# Editing a minibinder against a CRISPR type III-associated protein

The target is a CRISPR type III-associated protein domain-containing protein from Selenomonadaceae.

Target sequence: MKLNFSVEVLSPIHLGSGQADVNVDAEVIHDAYGMPYFPARRLKGLLYESAVEVCEMGQLSKITALTNMPLDGLFHHEENESHVQLIVPNLYLHDKAGYPALQTAWKALQAKYKEFLQPADVLQQYTSLRYQTKLENGVAFKGSLHNMRVVKAGVKFSGVIGLEGEEAEKYLVLLAAACCNLRTAGLKRNRGFGRIRCDFQEAGNEKRTARSILKEVQAG

Starting binder sequence: MLSDEDFERFIELASEELSDSQKEFLREKYEELKKMTIKELFARFKYLANSGDPEISDMGNILFRILTKILAESKGSFSDFFRSN

Here is the predicted structure of the unmutated complex.
């Protein structure tokens, strides 16, 4: 089955590339046109961590559908135990007309105003710089001021998660719970950073959402 | 040139982000900026952004970003993010 998955940024987040740039000490992941995206590997890792939390809460709350599920079968594709396959894509900037239309529109603006609109200028539309000082022994070290790029609140990423195999419906409940429980991402250096809202809906069945699946489990 | 509607939107958004001293620049240059082409506006704001004065440089960067946002909004098929933010 295919799940239309979304992440909405509720407070600024650092989706770090692991690299610096000329004027940025900690840069975010972006494409060649300057558009930030949510990397698949990072999303999958966050969903796994959230699933672990949910299974622990399910045991404490006696939610039978969430207890004792073999998480590694879903997230690590164990050879001898995998009856399901989870396919997590990169999530790209969400747009009503779709990401290809958004990408085409940015390319057209960059072509028309080539002298002024480079990839860095496009990135600036979705991000901001935050400045911070590193403390050593409780004291700011001179020359320790550095910057970090963050994705702005209000940015939304989307893509299609694949959930395939004979046990896909069983694991869909776990994935819905993990999705609803996933509320932070990125570097949490400062209070108020990294809040997100995740949701999905089944492709071809828009009423079947992560939240509606959880309501069915809780009701019954 | 920006349409009258887009130019008023530009001024509105800029006034929300600029400091009081930076807003005085907008008041002084309003008629000049309104007559400029989009390429002239980009050139002016990049020139301001390269100023050695941090207040002027900050203003140049803000105005450049807002101009780009207005152009993106006027295309009509751009991200919901621009329309809601």

All structures and outcomes here come from a structural model: they are plausible predictions that no experiment has checked.

## Design 1: N50->Q, K75->G, F78->G

With N50->Q, K75->G and F78->G together, the binder ranks about level with the starting design, which remains the incumbent. Position 50 has no steady contact either way. The glycines give up K75's contact with target L109 and F78's with target A105, W106 and L109. The pose shifts, and binder S79 gains a hydrogen bond to target D95 and contact with A101, which may offset the losses.

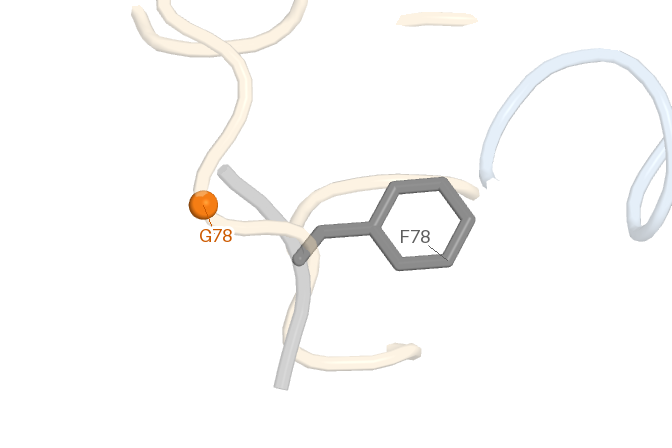
F78->G, with the old binder laid onto the new pose and no target residue near enough to draw; close-ups show old side chains in gray, new ones in orange and target residues in blue. Here and below, any dashes link polar atoms that lie close in one sampled model; the text goes by what most predictions agree on, which may be fewer bonds.

## Design 2: L71->F

L71->F gives a predicted loss and is dropped. The leucine, on binder helix 4, rests against target Y113. The variant cannot be placed reliably, so its contacts are unknown, but a rigid ring may be too bulky here.

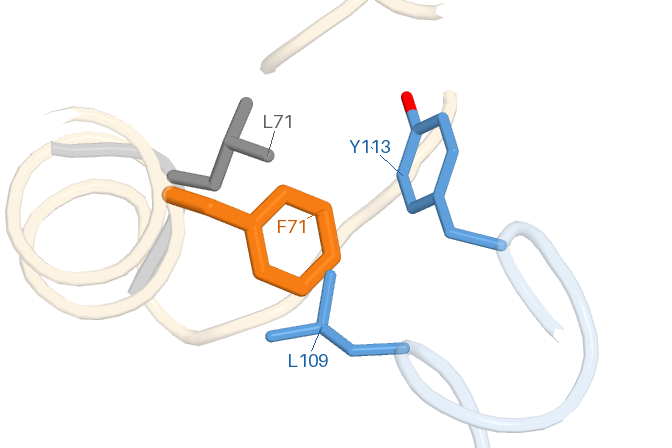
L71->F laid onto the earlier pose, beside target L109 and Y113.

## Design 3: F64->L

F64->L leaves predicted binding about the same, and the incumbent stays. The helix 4 phenylalanine lies against target F116, L117 and D121, whereas leucine makes no lasting contact. Binder F42 also loses target L117. The ring apparently contributes little overall.

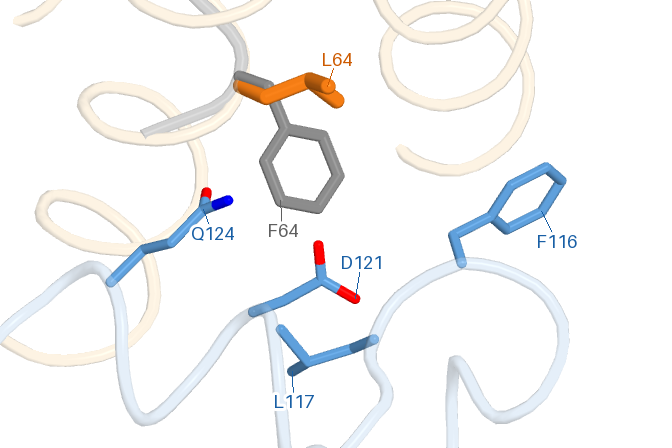
F64->L with target F116, L117, D121 and Q124.

## Design 4: F42->Y, S79->E, F81->I

The combination of F42->Y, S79->E and F81->I ranks far worse and is discarded. In the incumbent, F42 on helix 3 meets target Y113, F116 and L117. In the terminal loop, S79 makes a backbone hydrogen bond with target D95, and F81 touches target Y126, K152, G154 and V155.

No dependable pose emerges for the variant. A buried hydroxyl, a negative charge near target D95 or the loss of a ring could each be costly, and they cannot be separated here.

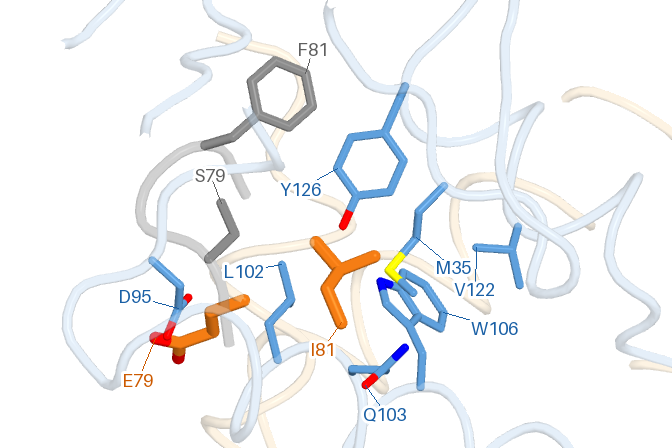
F81->I and S79->E laid onto the earlier pose, near target D95, L102, W106 and Y126.

## Design 5: F64->K

F64->K is predicted to boost binding and becomes the incumbent. Where the ring only leaned on the target, lysine forms a hydrogen bond to the backbone of target F116 and a salt bridge with target D121. Binder K46 loses its own bridge to D121. Since leucine changed little, this site seems to reward a charged hydrogen-bond donor more than nonpolar bulk.

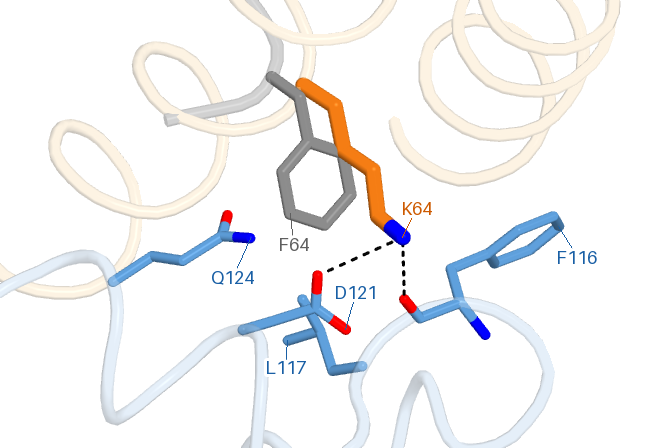
F64->K with target F116, L117, D121 and Q124.

## Design 6: D80->E

After D80->E the modelled interaction is essentially unchanged, so D80 stays. This loop aspartate sits against target K96. The longer glutamate keeps the charge but only grazes the lysine, at no evident cost.

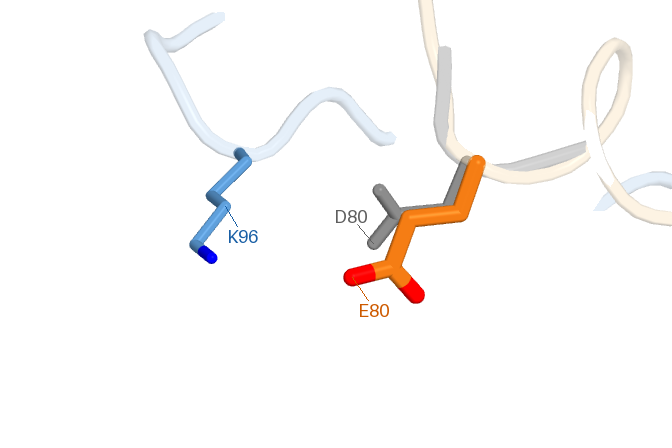
D80->E beside target K96.

## Design 7: S77->I

S77->I is superior by the score and is carried forward. The small, polar loop serine only brushes target D95 and A97. Isoleucine settles against L102, A105 and W106 on a target helix, and covering this nonpolar patch probably accounts for the gain.

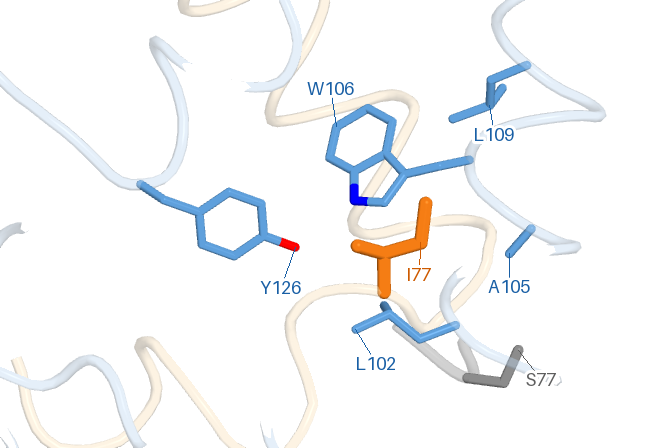
S77->I, with the old binder laid onto the new pose, near target L102, A105, W106, L109 and Y126.

## Design 8: F82->Q

F82->Q brings neither a predicted gain nor a loss and is not kept. In the current incumbent, this loop phenylalanine only skims target Q125, and glutamine finds no stable partner. There seems to be little to lose.

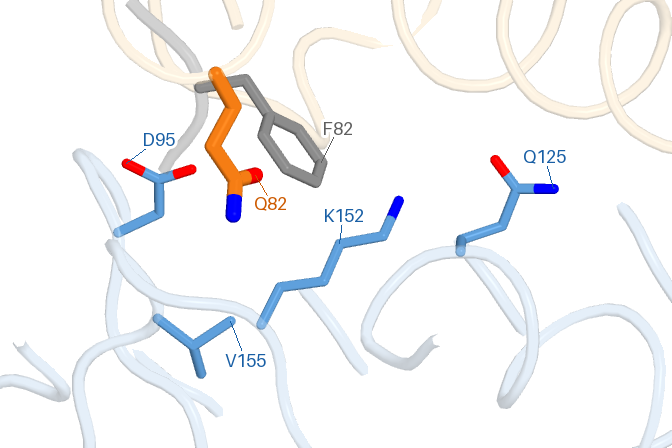
F82->Q with target D95, Q125, K152 and V155.

## Design 9: T68->I, I70->V, K75->M

With T68->I, I70->V and K75->M, the modelled interaction gets stronger, and all three helix 4 edits enter the incumbent. I68 keeps threonine's contacts with target W106, L117 and Q125 and adds D121. M75 retains target L109 and also reaches A105. Position 70 has no steady contact before or after, and binder F42 loses target L117.

Replacing a hydroxyl and a charge with nonpolar groups plausibly suits this greasy surface, though no single edit can take the credit.

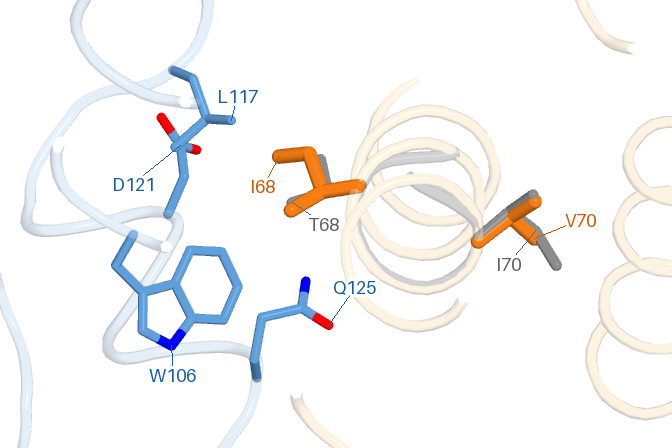
T68->I and I70->V, with target W106, L117, D121 and Q125.

## Design 10: K39->R

K39->R ranks alongside the incumbent and is set aside. Like lysine, the helix 3 arginine lies against target Y113, and it adds a hydrogen bond to the backbone of target K112 and a salt bridge with E115. These bonds may merely replace ones made with water.

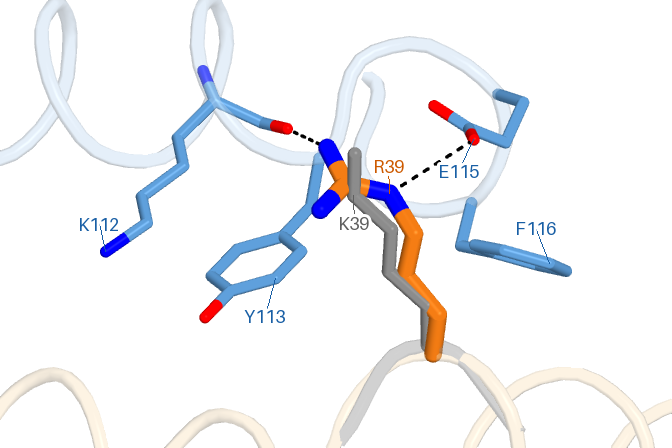
K39->R with target K112, Y113, E115 and F116.

## Design 11: R65->K

Predicted binding holds steady with R65->K, so helix 4 keeps its arginine. Both residues make a backbone hydrogen bond with target Q125. Lysine gives up contact with target Q124 but also avoids the like charge of target K152, and the two effects may cancel.

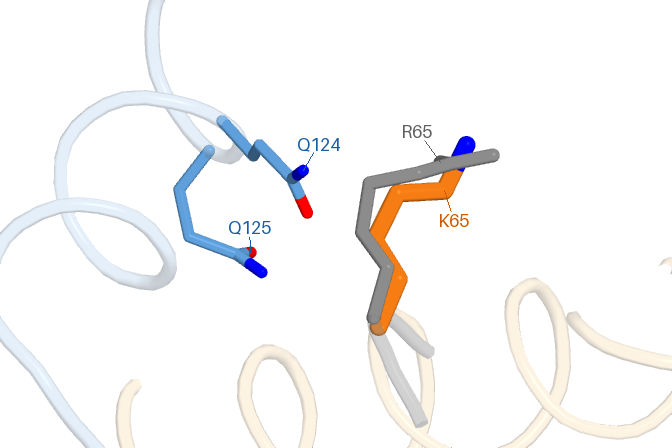
R65->K with target Q124 and Q125.

## Design 12: K39->Y

K39->Y makes no appreciable difference by the score and is not adopted. Tyrosine trades lysine's contact with target Y113 for one with F116 and a hydrogen bond to E115. Position 39 appears to accept quite different long side chains.

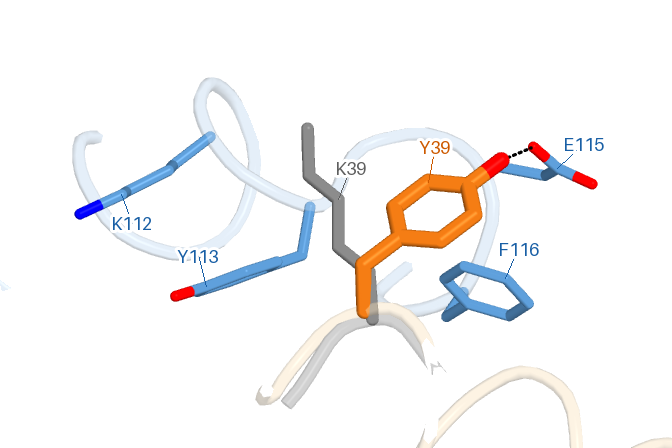
K39->Y with target K112, Y113, E115 and F116.

## Design 13: A72->G, M75->S, F78->Y

Together, A72->G, M75->S and F78->Y produce a large predicted loss, and the incumbent stands. G72 loses alanine's contact with target W106, and S75 hardly reaches target A105 and L109. F78, which by now lies against target W106, Q125 and Y126, leaves them as tyrosine and only grazes D95 and K96.

The pose shifts. Binder K39 and F42 lose target Y113 and binder A43 loses F116, and new contacts from binder I38, F81 and F82 evidently do not compensate. Poorer nonpolar coverage is a likely cause, and glycine may also loosen helix 4, but the edits are not isolated.

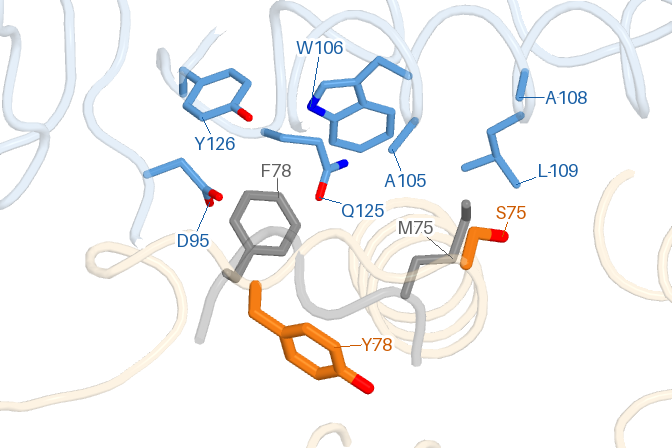
F78->Y and M75->S, near target D95, A105, W106, L109, Q125 and Y126.

## Design 14: I77->F

I77->F is predicted to diminish binding, so isoleucine stays. The ring keeps target A105 and reaches A108 but abandons L102 and W106. Binder F78 loses target Q125 and Y126, while binder F82 picks up W106. With serine also inferior, the site seems to favor a nonpolar side chain of moderate size.

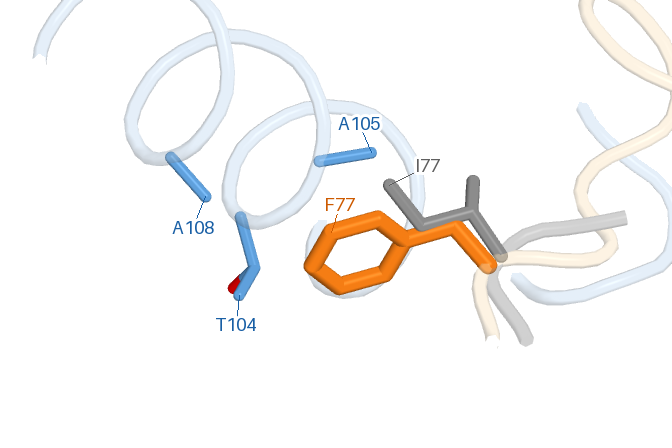
I77->F, with the old binder laid onto the new pose, near target T104, A105 and A108.

## Design 15: F82->I

F82->I leaves the ranking much as it was and is not retained. In this incumbent, F82 touches target Q125, Y126 and K152, while isoleucine holds none of them. The contacts do not explain the tie, but as with glutamine, the ring looks dispensable.

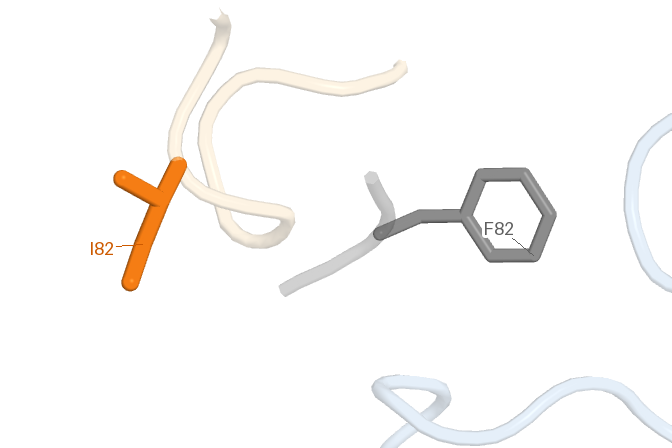
F82->I, with the old binder laid onto the new pose and no target residue close enough to draw.

## Design 16: M75->R

With M75->R the modelled interaction is about as strong, and methionine remains. Arginine loses target A105 and brings its charge near target K112, yet it still touches L109. Its long stem may supply enough nonpolar contact.

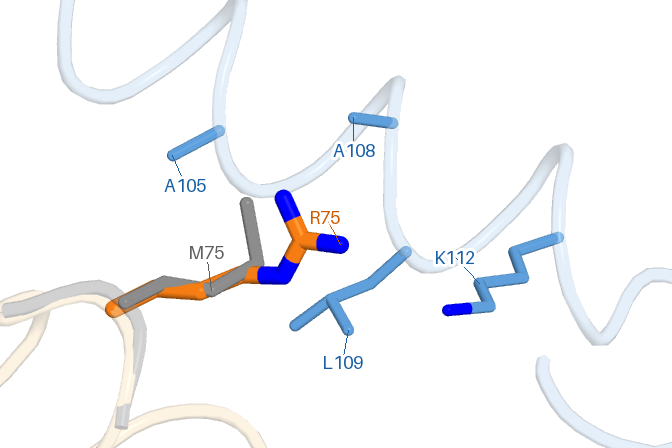
M75->R with target A105, A108, L109 and K112.

## Design 17: K69->Y

K69->Y ties with the incumbent by the score and is passed over. Either residue at this helix 4 position makes only glancing contact with target Q125, suggesting a peripheral site. Binder F81 gains contact with target K156, to no clear benefit.

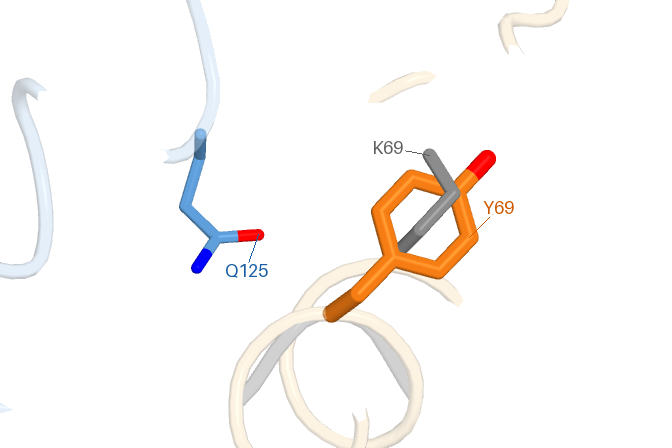
K69->Y beside target Q125.

## Design 18: K39->R, R65->Q, D80->Q

Combining K39->R, R65->Q and D80->Q has no clear effect on predicted binding, and none is kept. R39 again hydrogen-bonds to the backbone of target K112. Q65 adds hydrogen bonds to target D121 and Q125 and removes the like charge near K152, and binder F78 gains a backbone hydrogen bond with target D95. Against this, Q80 forfeits the salt bridge to target K96, so gains and losses may balance.

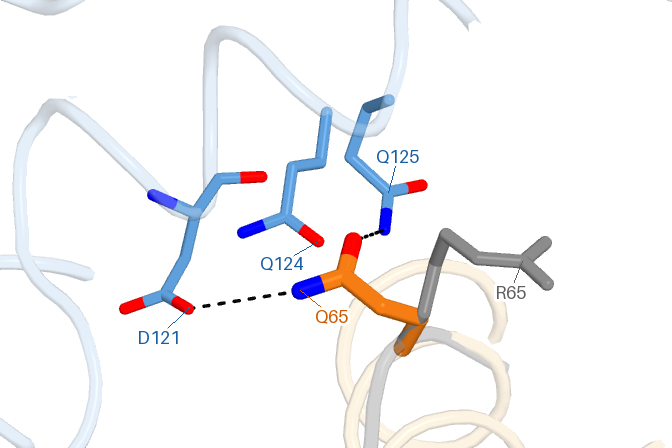
R65->Q with target D121, Q124 and Q125.

## The final design

The best overall is design 9, which carries F64->K, T68->I, I70->V, K75->M and S77->I. It ranks far better than the start, and its interface is predicted with confidence.

Final binder sequence: MLSDEDFERFIELASEELSDSQKEFLREKYEELKKMTIKELFARFKYLANSGDPEISDMGNILKRILIKVLAESMGIFSDFFRSN

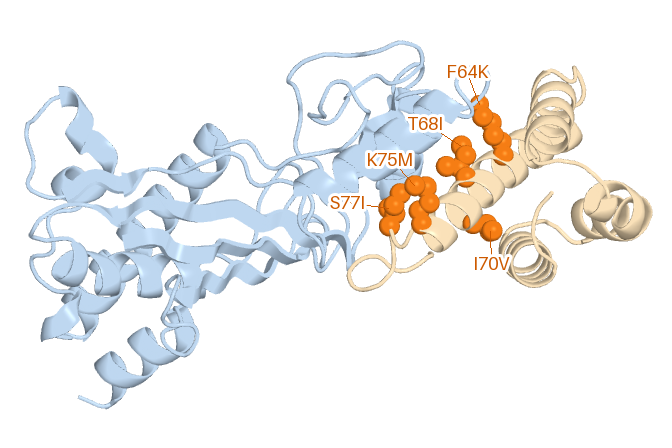
The final complex, with the target in pale blue, the binder in pale orange and side chains that differ from the start as orange spheres.

## What this target wants

The predictions favor nonpolar coverage of target L102, A105, W106, L109 and L117, supplied by binder I68, A72, M75 and I77, with F78 bridging target W106 and Y126. Isoleucine is the best residue tried at 77, while 75 also accepts arginine. Binder I38, F42 and L71 surround target Y113, and binder F42, A43 and K46 cover target F116.

The clearest polar preference is lysine at binder position 64, reaching target D121 and the backbone of F116. Binder positions 39, 65, 69, 80 and 82 tolerate the replacements tried, and extra polar bonds from 39 or 65 bring no predicted gain.

The predictions disfavor phenylalanine at binder positions 71 and 77. They weigh most heavily against two combinations whose individual effects remain unknown: F42->Y with S79->E and F81->I, and A72->G with M75->S and F78->Y.